# Reading the interface of a minibinder for an acyl-CoA thioesterase

The target is an acyl-CoA thioesterase from Hyphomicrobiales, or possibly one domain of it. Its site consists of an exposed strand and neighboring helices and loops, approached here by a 64-residue minibinder.

Target sequence: MFRTTLPLRFGDCDPSGIAYYPSYLKLMDGAIEDFFESLGAPRRRMIEETRIGTPTITLELTFLKPGFQGDILHFAIAVRTIGRTSLDLGHTVSTNGDTLWTARHRLVATDLDTHTSRPWPDDLRQKLLPHLET

Starting binder: SLRLLIEFLSSTKDSAEFVVSVYDEDGRLIASEPATVDLPGLSALDKMEKTFKAHQDTVGRLMH

A model of the two together, with the target as the first chain:
């Protein structure tokens, strides 16, 4: 399971200091970028060299508790399924031992030149395999 | 707890269409509406964040 931390910042929150849910999408995107970078697949290289995108097919968020400005968010990313062209991730985000939200998330590897799905590059698939959780 | 479901419907070269649905803790559908996201082939979540912040009000109101 991949783990990273990101702070909940002023710009992520409404005027009352409570996180507004679209900000969670940006934060999760950053955590996913960090995950792929830890596998040797920084987003810059994926876009500019490999020409692969990872658009979302489905995302189901479950909101358990609100987040507040200044919270340090602990992101946990589990790889649930590695398909030929798809990737199923589980997300858990917590602060101070409290789970704020969870997500089930399907991505598709997409060729940026043809805009069609494609197989994951073999080296990336091999780097994903140790993160597969049952 | 509320659940938010975002599902891909279709795309063009320049945009993708999604359905955004909100469910209550009993699994009952509370709201559902389409959303269009520009340039979805790169990283959809960052683009969705901007679209949903600009998009009004039904889903945002229910989540706050």
């Amino acid at each position: 399971m991949f783990r990273t931390t990101l702070p909940l910042r002023f710009g992520d929150c409404d005027p009352s200091g409570i996180a507004y849910y679209p900000s969670y999408l940006k934060l999760m995107d950053g955590a996913i970028e960090d995950f792929f970078e830890s596998l040797g697949a920084p987003r810059r290289r994926m876009i500019e060299e490999t020409r692969i995108g990872t658009p979302t097919i489905t995302l189901e968020l479950t909101f358990l508790k609100p987040g507040f400005q200044g919270d340090i968010l602990h992101f946990a990313i589990a790889v649930r399924t590695i398909g030929r062209t798809s990737l199923d991730l589980g997300h858990t985000v917590s602060t101070n031992g409290d789970t704020l939200w969870t997500a089930r998330h399907r991505l598709v590897a997409t060729d940026l030149d043809t805009h069609t799905s494609r197989p994951w590059p073999d080296d990336l698939r091999q780097k994903l395999l140790p993160h597969l959780e049952t | 707890s509320l659940r938010l479901l975002i599902e891909f419907l279709s795309s063009t070269k320049d945009s993708a269409e999604f359905v955004v649905s909100v469910y209550d803790e009993d699994g009952r559908l509370i709201a559902s509406e389409p959303a269009t996201v520009d340039l979805p082939g790169l990283s959809a979540l960052d683009k969705m964040e901007k679209t949903f912040k600009a998009h009004q009000d039904t889903v945002g109101r229910l989540m706050h």

The binder's first strand pairs through backbone hydrogen bonds with target Ile57, Leu59, Leu61 and Phe63, while its helix lies against the target helix carrying Tyr21, Pro22 and Leu25.

All structures and outcomes here are computed, and none comes from a laboratory measurement. Each trial modifies the baseline, meaning the best design so far.

## Trial 1

Binder isoleucine 6, a first-strand residue touching target Leu25 and Leu59, changes to tyrosine. Predicted affinity turns out far lower, and the baseline stays.

Tyr6 keeps its backbone bond and packing with target Leu59 but loses Leu25. The large, polar-tipped ring probably fits this hydrophobic spot poorly.

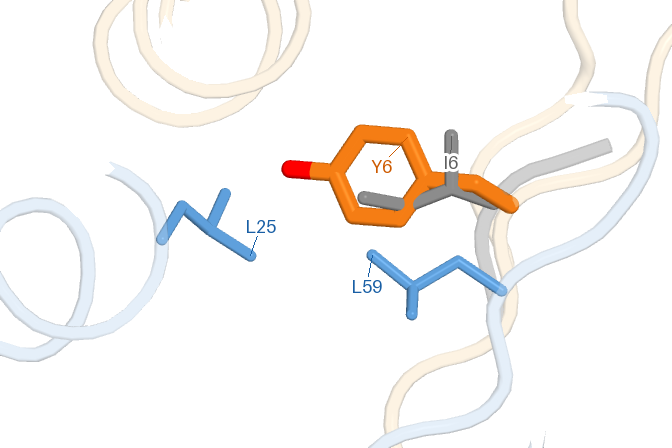
Isoleucine 6 (gray) to tyrosine (orange), with target Leu25 and Leu59 in blue. Only one of the repeated predictions is pictured each time, with dashes for its possible hydrogen bonds; the description keeps to bonds found in a majority of the models.

## Trial 2

The binder helix takes three substitutions: leucine 45 to methionine, methionine 48 to phenylalanine and lysine 53 to arginine. Leu45 touches target Met28, Asp29 and His105, Met48 touches target Thr56, and Lys53 meets target Tyr20, Pro22 and Ser23. The prediction is a large improvement, and all three enter the baseline.

The binder shifts, bringing Met45 against target Ile47 and Phe48 against target Arg43, while Arg53 has no lasting partner. Binder Phe52 gains target Lys26 and Asp29, and binder Lys13 reaches target His115. The new seating may explain the gain, but no single substitution can be credited.

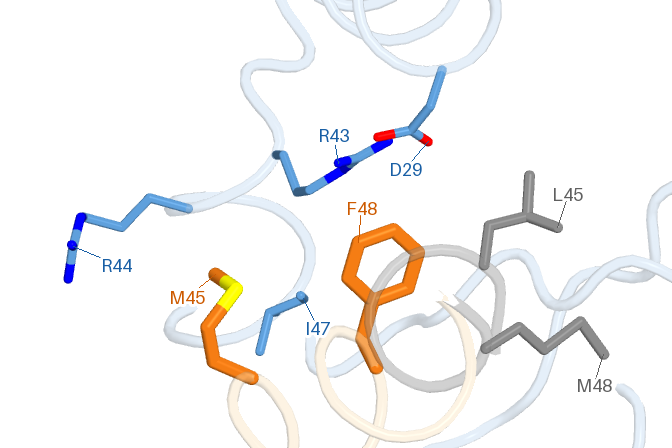
Leucine 45 to methionine and methionine 48 to phenylalanine, with the old binder overlaid on the new pose, near target Asp29, Arg43, Arg44 and Ile47.

## Trial 3

Binder arginine 3, whose side chain forms a salt bridge from the first strand to target Glu60, changes to tyrosine. The target is expected to be bound far worse than by the baseline, so arginine stays.

The variant cannot be placed reliably, leaving its contacts unknown. Loss of the charge pair is a plausible cause.

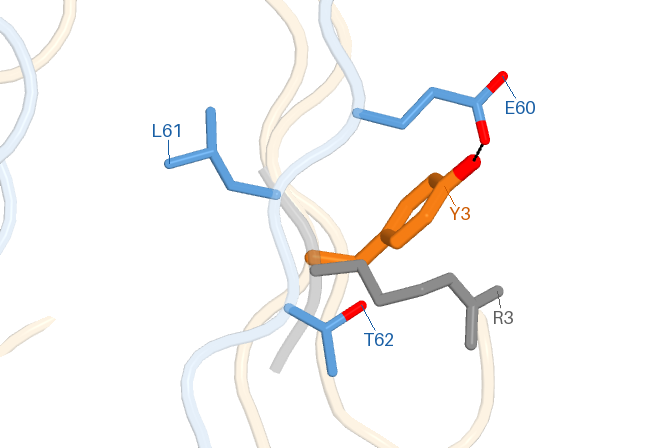
Arginine 3 to tyrosine, beside target Glu60, Leu61 and Thr62.

## Trial 4

In the binder helix, glutamine 56 changes to leucine. The glutamine touches target Pro22 and Leu25 and hydrogen-bonds to the proline's backbone. Computationally, this variant binds better than the baseline and replaces it.

Leu56 touches the same two residues without the hydrogen bond, suggesting that this nonpolar patch prefers a hydrocarbon neighbor. Elsewhere, binder Met45 gains target Arg44, while binder Ile6 and Phe52 lose target Leu25.

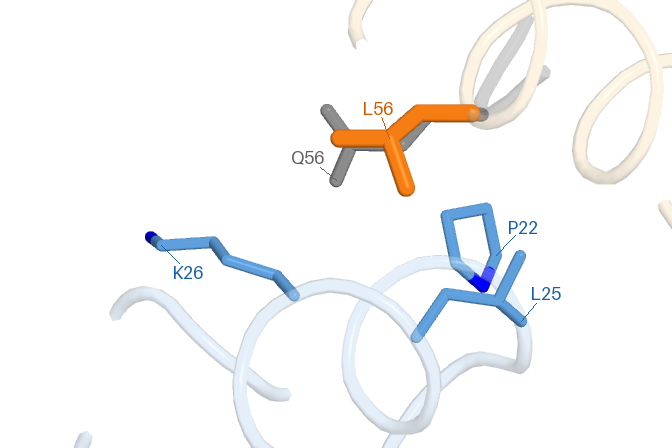
Glutamine 56 to leucine, with target Pro22, Leu25 and Lys26.

## Trial 5

Binder leucine 4 changes to phenylalanine, and phenylalanine 48 to tyrosine. Leu4, on the strand, rests against target Leu61 and Phe63; Phe48, on the helix, meets target Arg43 and Ile47. The pair is predicted to be strongly affinity-reducing and is dropped.

Phe4 adds target Tyr21, but binder Met63 loses target Phe63, and Tyr48 only grazes target Ile47. Crowding by the new ring at position 4 is possible, though this trial cannot separate the substitutions.

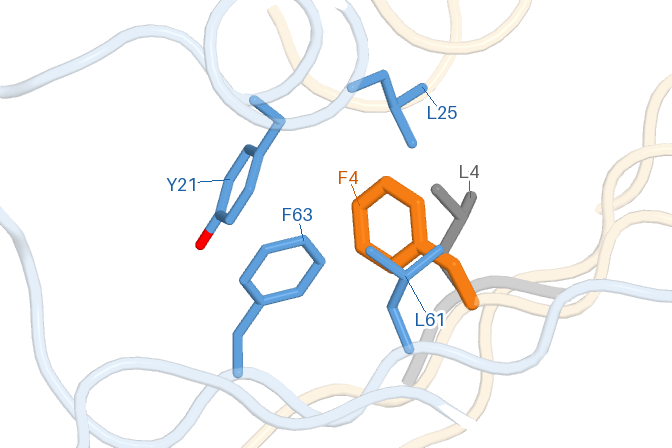
Leucine 4 to phenylalanine, among target Tyr21, Leu25, Leu61 and Phe63.

## Trial 6

Binder serine 11, a first-strand residue with no persistent target contact, changes to isoleucine. The prediction places it far below the baseline, so serine stays.

Ile11 reaches target Pro55 and binder Phe8 gains target Thr56, while binder Met45 loses target Arg44. These changes do not readily explain so large a drop.

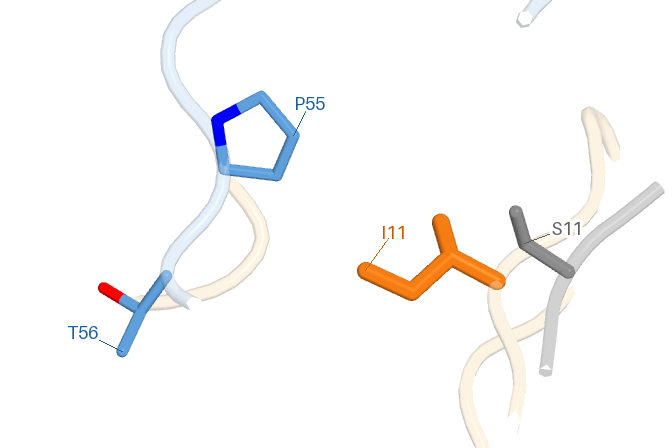
Serine 11 to isoleucine, near target Pro55 and Thr56.

## Trial 7

On the binder's second strand, serine 15, which has no regular target partner, changes to alanine. Modelled affinity comes out lower, and the substitution is discarded.

Ala15 also lacks a partner, although binder Phe8 gains target Thr56. The contacts leave the loss unexplained; the hydroxyl might support the binder's own fold.

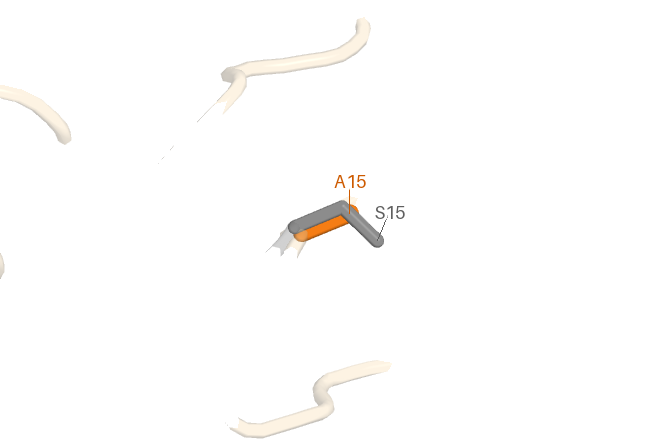
Serine 15 to alanine, with no target residue close enough to draw.

## Trial 8

The binder's first strand changes leucine 4 to valine, isoleucine 6 to leucine and glutamate 7 to valine. Leu4 touches target Leu61 and Phe63, Ile6 touches target Leu59, and Glu7 brushes target Ile57 and Thr58. The computed result is a large regression, and the baseline stands.

The backbone bonds survive, but Val4 loses target Phe63 and Leu6 no longer nestles against target Leu59. Val7 only skims target Ile57. Strand pairing apparently needs well-fitted side chains too, though the blame cannot be divided.

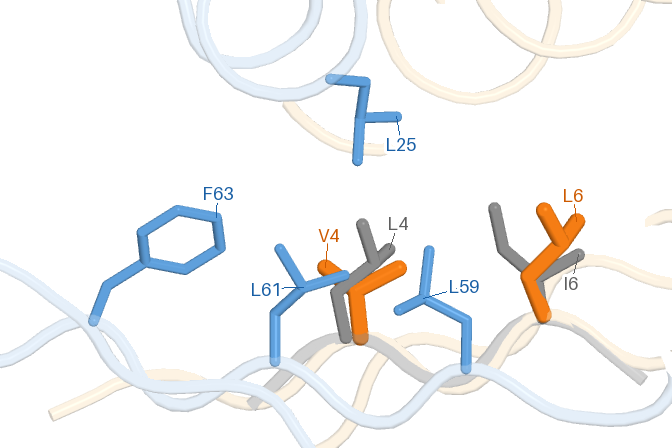
Leucine 4 to valine and isoleucine 6 to leucine, with target Leu25, Leu59, Leu61 and Phe63.

## Trial 9

Binder phenylalanine 48, lying against target Arg43 and Ile47, now changes to tyrosine alone. The target is expected to be bound about as well as by the baseline, which is retained.

Tyr48 keeps both contacts and adds hydrogen bonds to target Asp29 and Arg43, perhaps merely replacing bonds to water. This points to Phe4, alone or in combination, as the problem in trial 5.

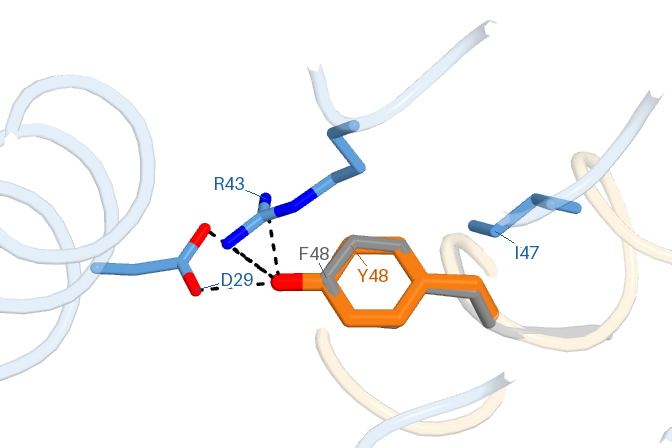
Phenylalanine 48 to tyrosine, with target Asp29, Arg43 and Ile47.

## Trial 10

Binder leucine 2 changes to glutamine, and valine 59 to leucine. Leu2 pairs through its backbone with target Phe63, while Val59, in the helix, touches target Tyr21, Pro22 and Leu25. Computationally, the variant binds far less favorably than the baseline, and neither substitution is kept.

Both positions hold their contacts, yet binder Leu4 and Met63 lose target Phe63. Disturbed packing around that ring is a likely cost, from either substitution or both.

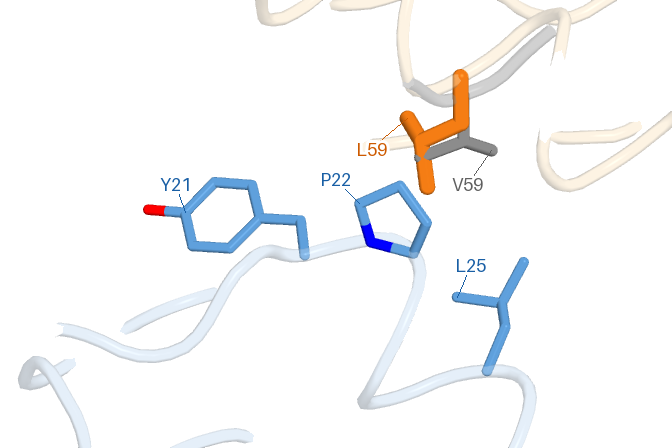
Valine 59 to leucine, facing target Tyr21, Pro22 and Leu25.

## Trial 11

Glutamate 25 changes to glycine in a binder loop, and histidine 55 to valine in the binder helix. Neither original residue consistently touches the target. The pair is predicted to be affinity-enhancing and joins the baseline.

The new residues also lack steady partners, and binder Phe8 moves its packing from target Ile57 to Thr56. The contacts offer no clear explanation; either substitution might help the binder's own structure.

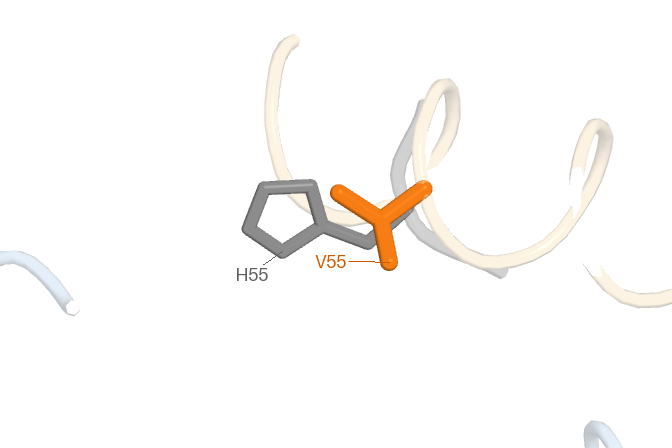
Histidine 55 to valine, with no target residue near enough to show.

## Trial 12

Binder alanine 44, a helix residue lightly touching target Ile47, Arg51 and Leu112, changes to serine. The prediction puts it roughly level with the baseline, so alanine remains.

Ser44 hydrogen-bonds to target Arg51. The cost of taking water from both groups may cancel the benefit.

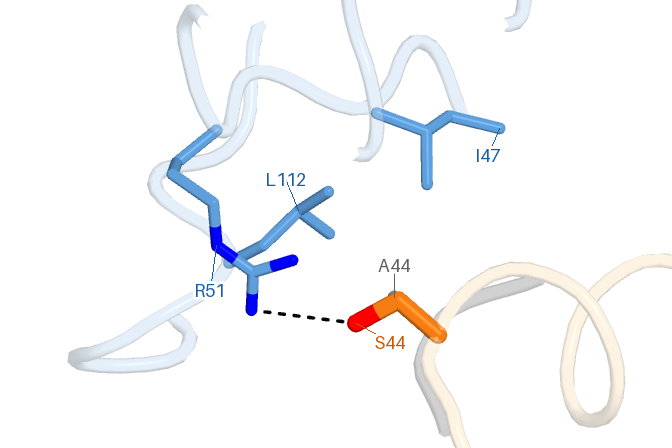
Alanine 44 to serine, near target Ile47, Arg51 and Leu112.

## Trial 13

Binder isoleucine 6, which in this baseline touches both target Leu25 and Leu59, changes to lysine. Predicted affinity is far lower, and isoleucine stays.

Lys6 retains the backbone bond but loses both side-chain contacts. A flexible, charged chain is probably a poor match for two leucines.

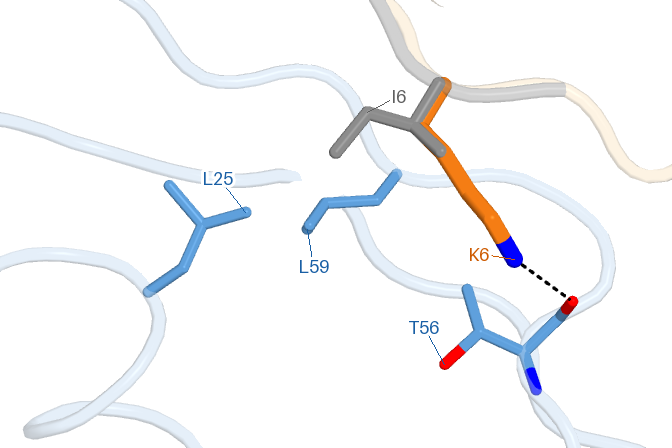
Isoleucine 6 to lysine, with target Leu25, Thr56 and Leu59.

## Trial 14

On the binder's first strand, leucine 2 changes to valine and leucine 4 to phenylalanine. Leu2 bonds to the backbone of target Phe63, and Leu4 touches target Leu61 and Phe63. The modelled outcome is a regression from the baseline, and both are dropped.

Backbone pairing holds and Phe4 adds target Leu25, but binder Met63 loses target Phe63, as in trial 5. The repetition suggests that the ring displaces a neighbor, although Val2 may contribute.

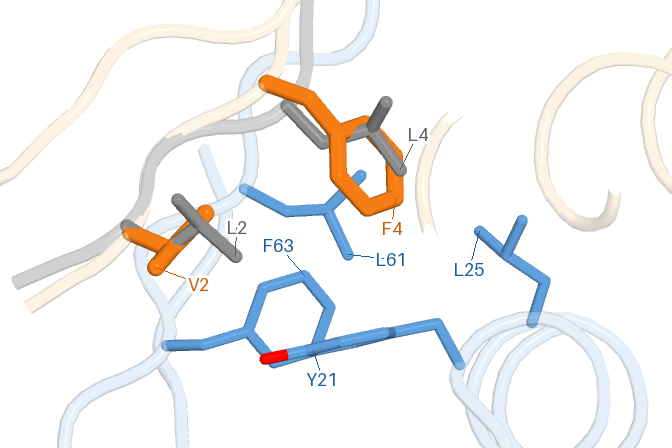
Leucine 4 to phenylalanine and leucine 2 to valine, with target Tyr21, Leu25, Leu61 and Phe63.

## Trial 15

Binder isoleucine 6 changes to alanine, and lysine 13 to tryptophan. Ile6 contacts target Leu25 and Leu59, and Lys13, in a loop, contacts target His115. Binding is expected to be far weaker than with the baseline, which stays.

Trp13 spreads over target Asp113, Thr114 and His115, whereas Ala6 keeps only its backbone bond. Alanine is probably too short to reach the leucines, though the tryptophan's effect is not isolated.

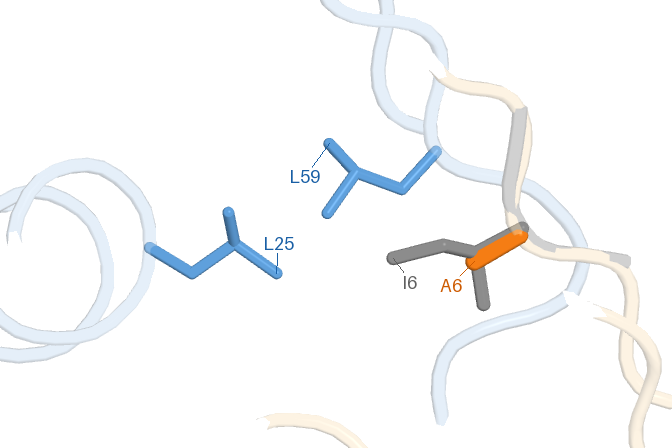
Isoleucine 6 to alanine, opposite target Leu25 and Leu59.

## Trial 16

In the binder helix, phenylalanine 48 changes to glycine and glycine 60 to alanine. Phe48 leans on target Arg43, and Gly60 grazes target Pro22. Computationally, the variant binds comparably to the baseline and is not adopted.

Gly48 has no lasting contact, Ala60 still only grazes the proline, and binder Ala44 settles against target Leu112. The ring at position 48 seems dispensable, unless Ala60, a better helix former than glycine, compensates.

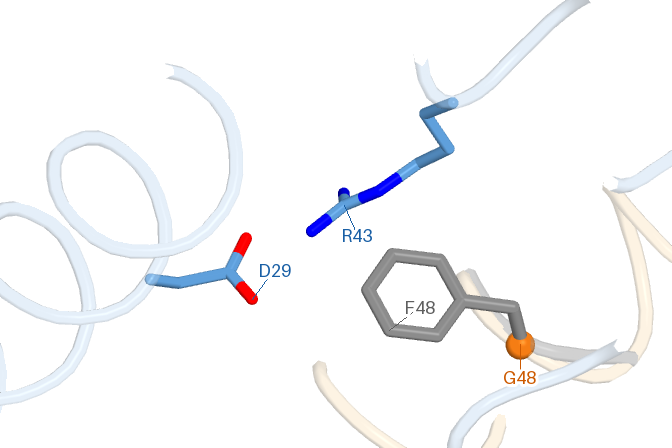
Phenylalanine 48 to glycine, near target Asp29 and Arg43.

## Trial 17

At the end of the binder helix, methionine 63, which touches target Tyr21 and Phe63, changes to leucine. The prediction places it about level with the baseline, so methionine remains.

Leu63 keeps target Tyr21 but loses Phe63. Losing that contact alone therefore seems insufficient to explain the setbacks in trials 5, 10 and 14.

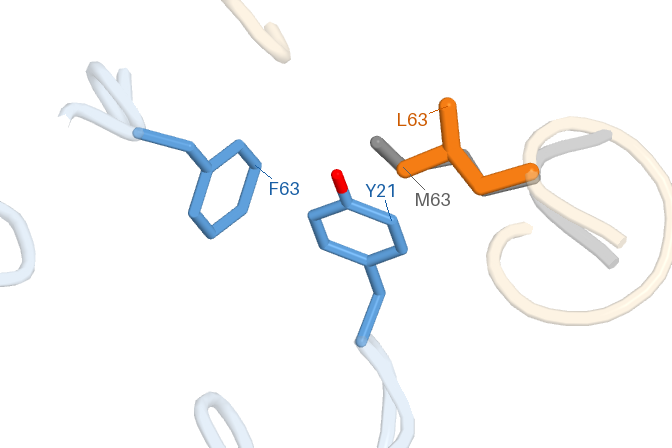
Methionine 63 to leucine, beside target Tyr21 and Phe63.

## What this target wants from a binder

The best design is the baseline from trial 11: SLRLLIEFLSSTKDSAEFVVSVYDGDGRLIASEPATVDLPGLSAMDKFEKTFRAVLDTVGRLMH

It carries Met45, Phe48 and Arg53 from trial 2, Leu56 from trial 4, and Gly25 and Val55 from trial 11. Its interface is modelled confidently, and it is predicted to bind far better than the starting binder.

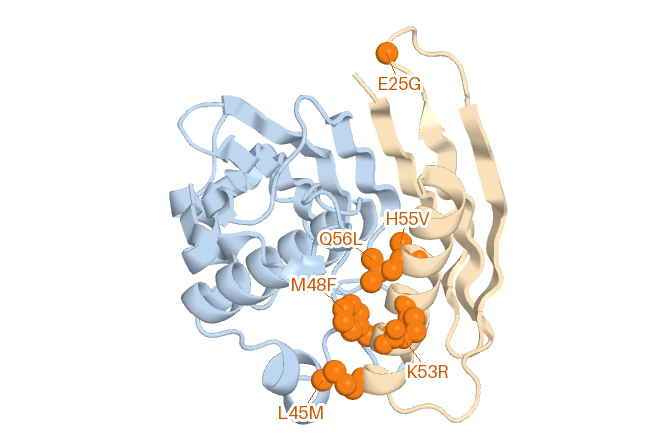
The final complex, with the target pale blue, the binder pale orange and side chains that differ from the start as orange spheres.

The predictions favor a binder strand paired with the target from Ile57 to Phe63. That strand does best with arginine at position 3 to meet target Glu60, leucine at 4 against target Leu61 and Phe63, and isoleucine at 6 against target Leu25 and Leu59.

On the binder helix, they favor nonpolar cover for target Pro22 and Leu25, supplied by Leu56 alongside Val59. Binder Met45 and Phe52 add packing, though their individual worth is untested. Binder positions 44, 48 and 63 tolerate some change, and extra hydrogen bonds from 44 or 48 bring no clear predicted gain.

The predictions disfavor tyrosine at binder position 3, tyrosine or lysine at 6, and every tested combination that alters Leu4 or Ile6. They also favor keeping binder Ser11 and Ser15, even though neither steadily touches the target.